# Fitting a nanobody to a prolyl isomerase pocket

A tryptophan, the only one in the target's sequence, lines a hydrophobic pocket flanked by a proline-rich loop. The target is a peptidylprolyl isomerase, and the binder is a nanobody, numbered sequentially along its chain.

Target sequence: MKILAPLLAAAVSFSHLASATGLEIDYLTPAIECSRKTKKGDNIEVHYRGTLQETGKEFDSSYSRGNPLPFQLGAGRVIKGWDEGLVDMCIGEKRRLTIPPDMGYGERAVGPIPGNSVLVFETELMGIKGVKKDEL

Starting nanobody: EVQLVESGGGLVQPGGSLTLSCAASGFTVKDYSVAWYRQAPGKKRELVAGILRKEPLQYDDSVKGRFTISRDNAKNSVYLQMNSLRAEDTAVYYCARFKGLFPDNGALVWGQGTLVTVSS

Modelled complex:
Amino acid sequence: MKILAPLLAAAVSFSHLASATGLEIDYLTPAIECSRKTKKGDNIEVHYRGTLQETGKEFDSSYSRGNPLPFQLGAGRVIKGWDEGLVDMCIGEKRRLTIPPDMGYGERAVGPIPGNSVLVFETELMGIKGVKKDEL
Amino acid sequence: EVQLVESGGGLVQPGGSLTLSCAASGFTVKDYSVAWYRQAPGKKRELVAGILRKEPLQYDDSVKGRFTISRDNAKNSVYLQMNSLRAEDTAVYYCARFKGLFPDNGALVWGQGTLVTVSS
Repeated sequence: MKILAPLLAAAVSFSHLASATGLEIDYLTPAIECSRKTKKGDNIEVHYRGTLQETGKEFDSSYSRGNPLPFQLGAGRVIKGWDEGLVDMCIGEKRRLTIPPDMGYGERAVGPIPGNSVLVFETELMGIKGVKKDEL
Repeated sequence: EVQLVESGGGLVQPGGSLTLSCAASGFTVKDYSVAWYRQAPGKKRELVAGILRKEPLQYDDSVKGRFTISRDNAKNSVYLQMNSLRAEDTAVYYCARFKGLFPDNGALVWGQGTLVTVSS
């Protein structure tokens, strides 16, 4: 079956429609086997470094503060790209999230982040509340 | 308690200069992004310049080449050097601390603002 030709045409069509979708997830650690992966509703702790894709300039980092960020996953406590991009994650796993504006801060400038920015986050799952290290 | 206190505003003639200061307490300014916003009468509050770790991240196009944001970690303060001021720069200027995770301005802590008036 010659799928490549139909997919190429569909890919061109989808590039015109992709502004509302486009979260890109790169897996930075080798495959990690674990018995407990994150799901929506979990209270998790995440280290991160955020940069603007256009400039490569860092706008925030939890590593510089020495404490991972705790939050409830999937609860709207963080930008949409985080709530969607950090599910199904093992403790110790690292991901790079490339977040389009509509899953980040949209067209509004927020702090040092210009309107319509693509955000790049390197993330590291440090823990899931109630899950001990030896339960991995 | 997290606080930001702006100072240095005032009346200046077109072409003049001012330096705005933002003194921070309750957090270490080097660990956060800090930005200057301004709000002219009847306008929405808009980003002017932002800084993370000594380097400016962004300037609004209307202020590029005229304004410089900087940080002094020893004084726990952020500055906005404004040169070649124009009447359109008249606004209340606000300092804000940013933490780039929250979906709205809930991550921002605002100062009280300092008025800059540019007129002859």

All structures and outcomes here are computed predictions about the interface, not measurements.

In the starting model, the nanobody's third binding loop, CDR3, reaches toward that tryptophan, Trp82, while CDR1, CDR2 and the framework meet the surrounding surface. Each variant is compared with the parent, the best design so far.

## CDR1 and CDR2 around the rim

Binder Tyr32 rests against target Arg65. Would Y32D be expected to bind better or worse than the parent?

Prediction: Worse. No reliable pose emerges. Aspartate could pair with arginine, but the ring's broad surface probably matters more here.

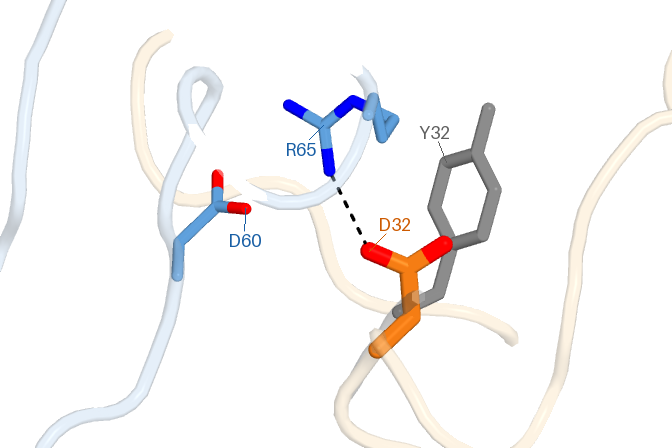
Y32D near target Asp60 and Arg65, with the old side chain gray, the new one orange and target residues blue. These views use one predicted model apiece and draw its polar contacts as dashes; the text follows the consensus of the predictions, so the two can differ.

Binder Gly50, in CDR2, has no steady target contact. Is G50W predicted to bind less well than the parent?

Prediction: Yes, less well. The variant cannot be placed with confidence, perhaps because tryptophan needs more room than this spot offers.

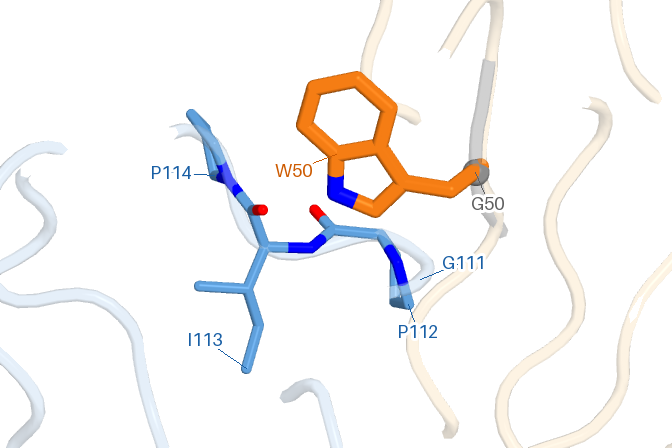
G50W overlaid on the parent's pose, near target Gly111 through Pro114.

## CDR3 and the pocket

Binder Phe102 hydrogen-bonds through its backbone to target Tyr105. How does F102W compare with the parent?

Prediction: It binds more weakly. Its pose is uncertain, so a poor fit for the larger ring is only a guess.

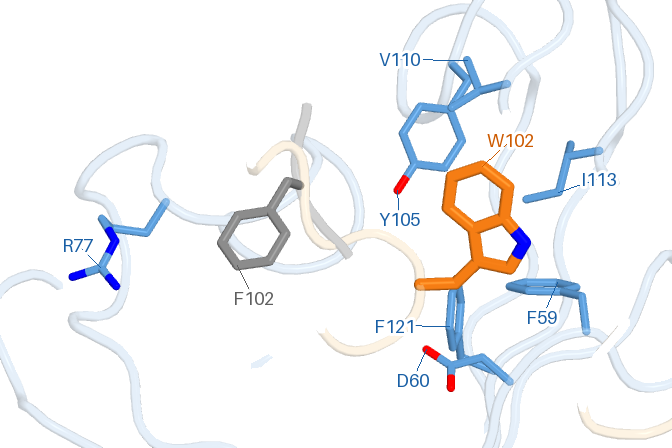
F102W overlaid on the parent's pose, near target Phe59, Tyr105 and Phe121.

Binder Leu101 sits among target Tyr48, Leu69, Trp82 and Phe121, its backbone hydrogen-bonding to Ile79 and Tyr105. Would L101V be expected to bind better or worse?

Prediction: Far better, and it becomes the parent. Valine keeps those contacts and adds target Val78. Elsewhere, binder Pro56 gains a backbone hydrogen bond to target Lys57, while binder Asn105 loses its bond to target Arg108. The shorter, beta-branched side chain may seat the loop more comfortably.

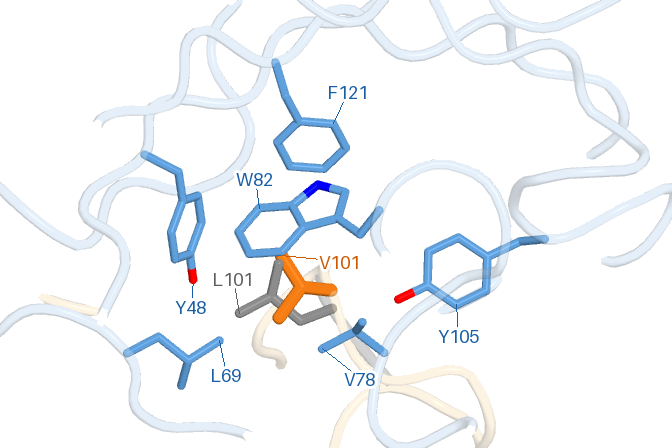
L101V among target Tyr48, Leu69, Val78, Trp82 and Phe121.

In this new parent, binder Phe102 retains its backbone bond to target Tyr105. Is F102Y predicted to bind less well?

Prediction: Yes, much less well. There is no dependable pose to explain why, though the added hydroxyl may be hard to accommodate among hydrophobic neighbors.

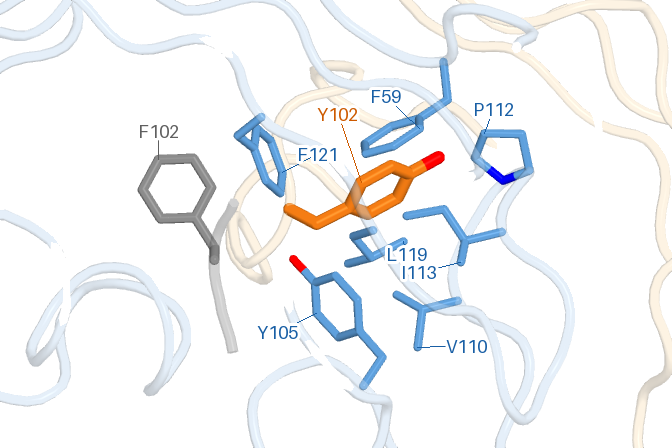
F102Y overlaid on the parent's pose, near target Phe59, Tyr105 and Ile113.

Binder Phe98 touches target Phe59, Tyr105 and the loop from Val110 to Ile113. How does F98W compare with the parent?

Prediction: It binds more weakly. Tryptophan keeps most contacts and hydrogen-bonds to target Asp60, but binder Val101 loses touch with target Tyr48. The extra bulk may disturb the neighboring fit by more than the new bond repays.

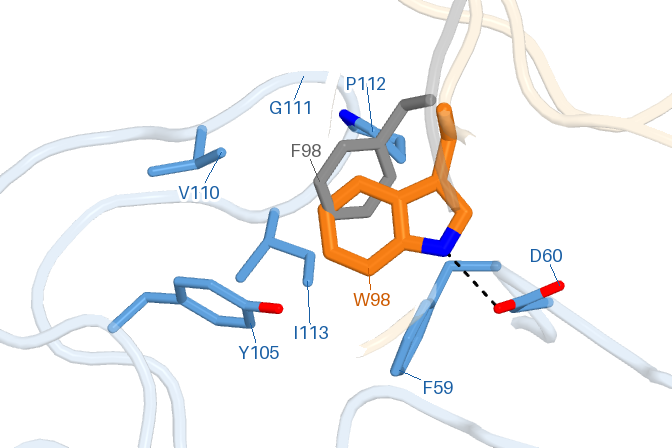
F98W near target Phe59, Asp60, Tyr105 and Pro112.

Binder Phe102 reaches target Tyr105 through its backbone. Would F102L be expected to bind better or worse?

Prediction: Worse. The backbone bond survives, suggesting that the phenyl ring contributes something else, possibly support for the loop's shape.

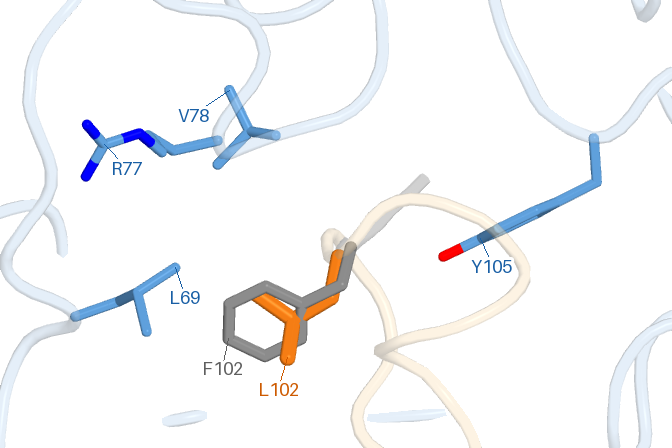
F102L near target Leu69, Arg77, Val78 and Tyr105.

Binder Gly106 makes no lasting contact with the target. Is G106H predicted to bind less well?

Prediction: Yes, far less well. No convincing pose is found. Glycine allows backbone angles that other residues resist, and CDR3 may need that freedom.

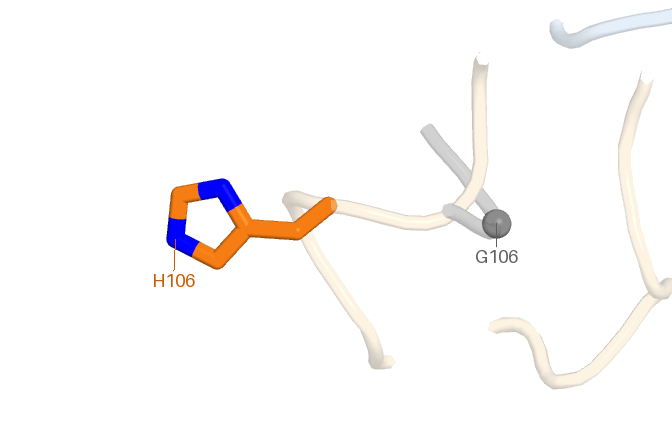
G106H overlaid on the parent's pose, with no target residue close enough to draw.

Binder Leu108 only grazes target Gly111. How does L108H compare with the parent?

Prediction: It binds more weakly. Histidine finds no steady contact, and binder Phe98 loses its packing against target Tyr105. Leucine may therefore help indirectly, by bracing Phe98.

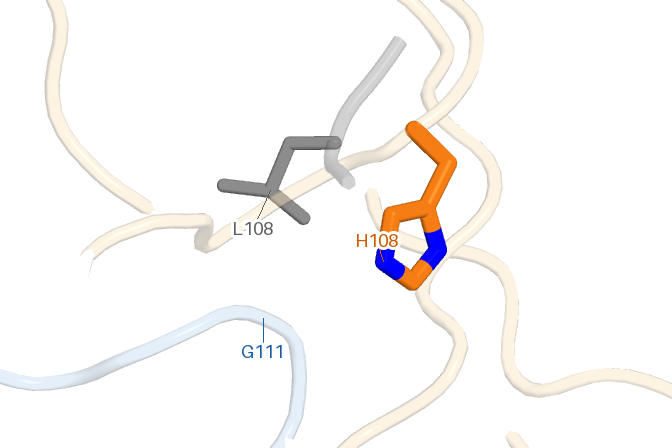
L108H near target Gly111.

## CDR1 and CDR2 beside the proline-rich loop

Binder Ser33 hydrogen-bonds to the backbone of target Phe59 and touches Pro112. Would S33M be expected to bind better or worse?

Prediction: Worse. Methionine still meets Pro112 but lacks the bonding hydroxyl. Binder Ala35, Leu47 and Pro56 also lose contacts, as though the longer side chain loosens this face.

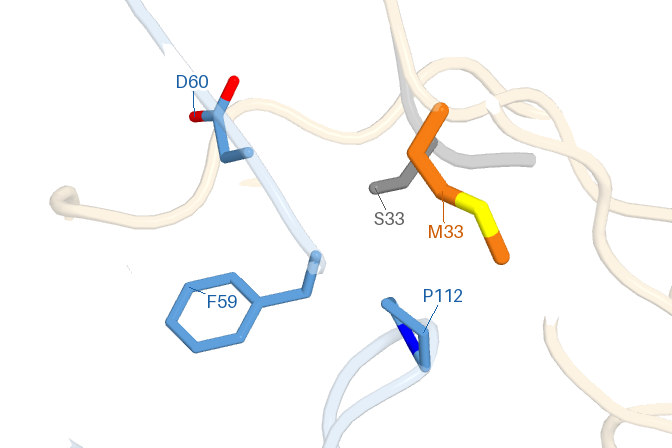
S33M near target Phe59, Asp60 and Pro112.

Binder Gln58, in CDR2, hydrogen-bonds to the backbone of target Pro112 and leans on Pro114. Is Q58N predicted to bind less well?

Prediction: No, it binds better, and Q58N joins L101V in the parent. Asparagine keeps the hydrogen bond but gives up Pro114. The contacts alone do not explain the gain; a shorter amide might sacrifice less flexibility to make the same bond.

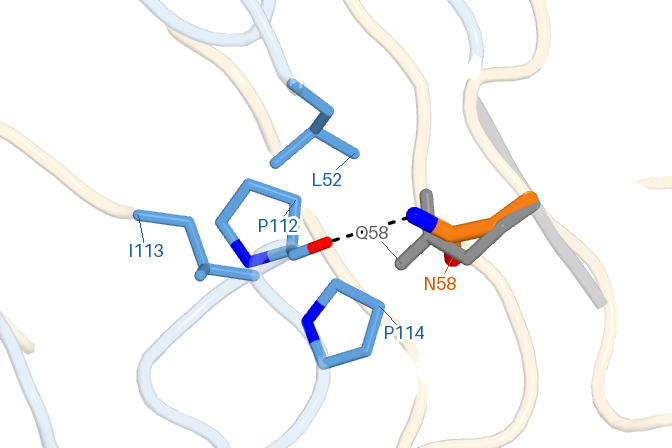
Q58N near target Leu52, Pro112, Ile113 and Pro114.

Binder Ser33 still links the target's Phe59 backbone and Pro112. How does S33G compare with the updated parent?

Prediction: It binds much more weakly. Glycine merely brushes both residues. Binder Ala35, Leu47 and Pro56 again lose contacts, and gains elsewhere, including a salt bridge from binder Lys54 to target Glu58, do not compensate. With both larger and smaller replacements faring worse, serine's hydroxyl looks important.

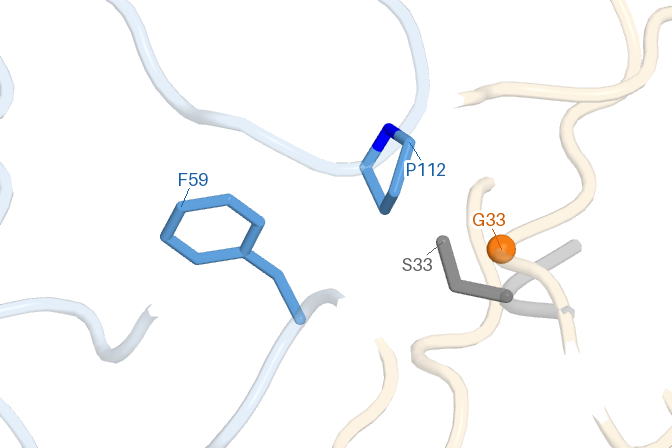
S33G near target Phe59 and Pro112.

## The aromatic rings of CDR3

Binder Phe98 now contacts target Phe59, Asp60, Tyr105 and Val110 through Ile113. Would F98N be expected to bind better or worse?

Prediction: Far worse. Asparagine only skims target Val110 and Gly111, and the nanobody shifts, with its Val101 leaving target Val78 and meeting Arg65. A small polar group apparently cannot fill the ring's space.

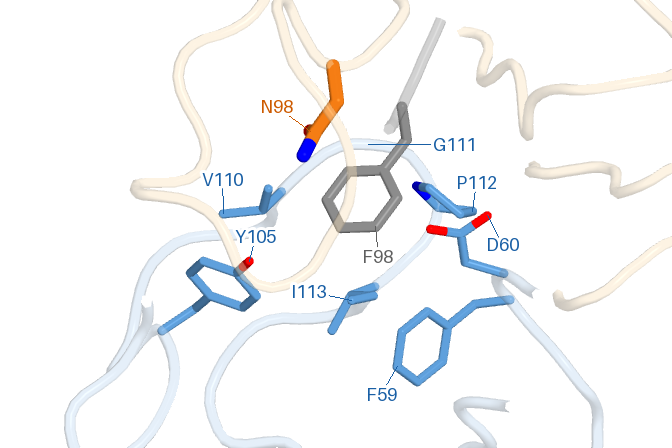
F98N near target Phe59, Tyr105, Val110 and Gly111.

The mutation F98I puts a branched hydrophobic side chain in place of that same ring. Is it predicted to bind less well than the parent?

Prediction: Yes, much less well. Isoleucine contacts only target Pro112. Taken with tryptophan and asparagine, this suggests that the site selects for phenylalanine's size and flat shape as well as its hydrophobicity.

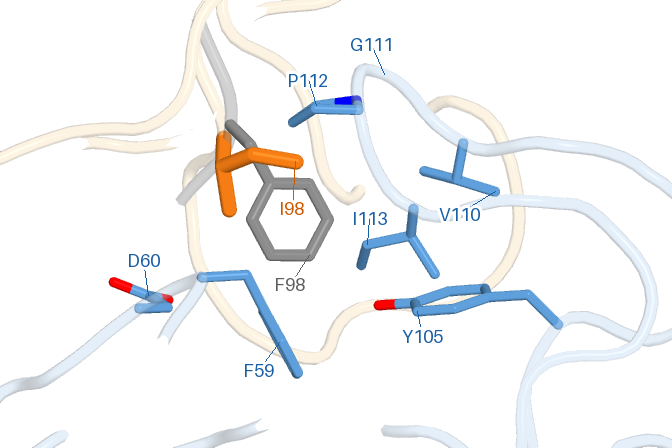
F98I near target Phe59, Tyr105 and Pro112.

Binder Phe102 now rests on target Leu69 alongside its backbone bond to Tyr105. How does F102R compare with the parent?

Prediction: It binds more weakly. Arginine keeps the bond but loses Leu69. Binder Gly100 also loses its bond to target Asp60, and binder Val101 parts from target Val78. A flexible, charged chain probably supports this loop less well than a phenyl ring.

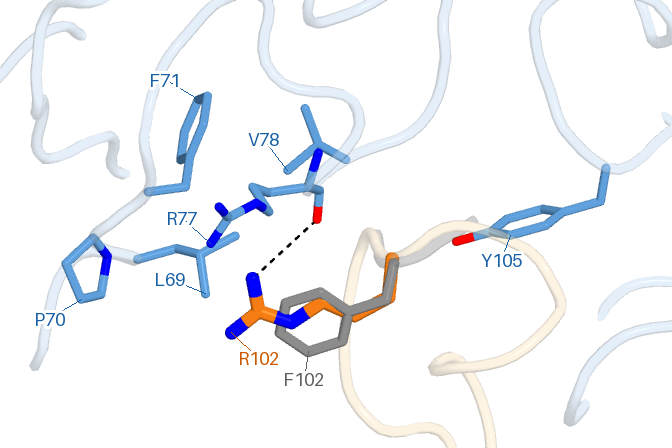
F102R near target Leu69, Arg77, Val78 and Tyr105.

## The CDR2 edge

Binder Leu57 lies against target Lys57, Phe59 and Pro112. Would L57R be expected to bind better or worse?

Prediction: Far worse. Arginine holds no steady contact, and binder Ala35 and Leu47 separate from target Pro112, although binder Leu52 gains contacts. Positive charge likely suits neither the hydrophobic patch nor the nearby lysine.

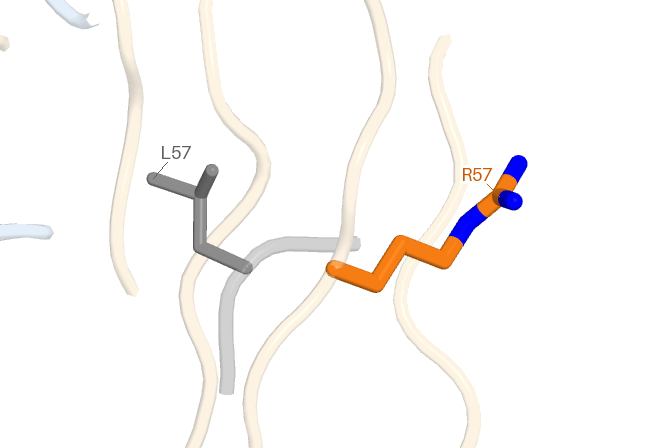
L57R with the parent overlaid on the variant's pose and no target residue close enough to draw.

## What this target wants

The best design carries L101V/Q58N. It is predicted to bind far better than the starting nanobody, with moderate confidence in the modelled interface.

Final nanobody: EVQLVESGGGLVQPGGSLTLSCAASGFTVKDYSVAWYRQAPGKKRELVAGILRKEPLNYDDSVKGRFTISRDNAKNSVYLQMNSLRAEDTAVYYCARFKGVFPDNGALVWGQGTLVTVSS

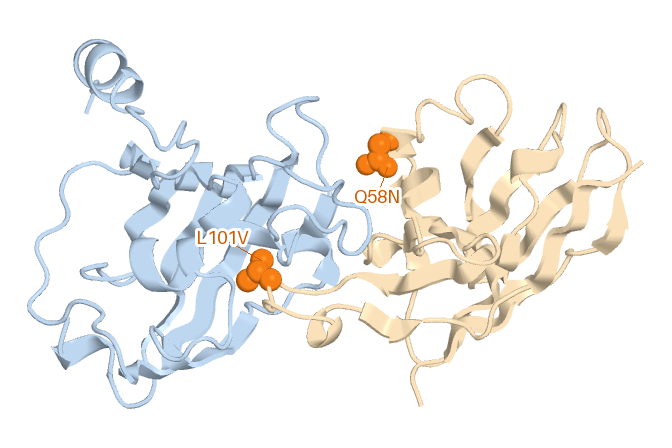
The final complex, with the target pale blue, the binder pale orange and the L101V/Q58N side chains as orange spheres.

The predictions favor a closely fitted hydrophobic CDR3. Binder position 101 prefers compact valine to leucine, lying against target Val78, Ile79, Trp82 and Phe121 while its backbone bonds to that of Ile79. Phenylalanine beats every replacement tried at binder positions 98 and 102, the first spanning target Phe59, Tyr105 and the proline-rich loop, the second meeting Leu69.

Around the rim, the models favor short polar side chains that bond to the target's backbone: binder Ser33 to Phe59, and binder Asn58 to Pro112. They also favor keeping binder Tyr32 against target Arg65, and leucine at binder positions 57 and 108.

The predictions argue against bulky replacements for binder Gly50 and Gly106, enlarged rings at 98 and 102, and the charged residues tried at 32, 57 and 102. On this surface, an added hydrogen bond or salt bridge does not appear to make up for disturbed packing.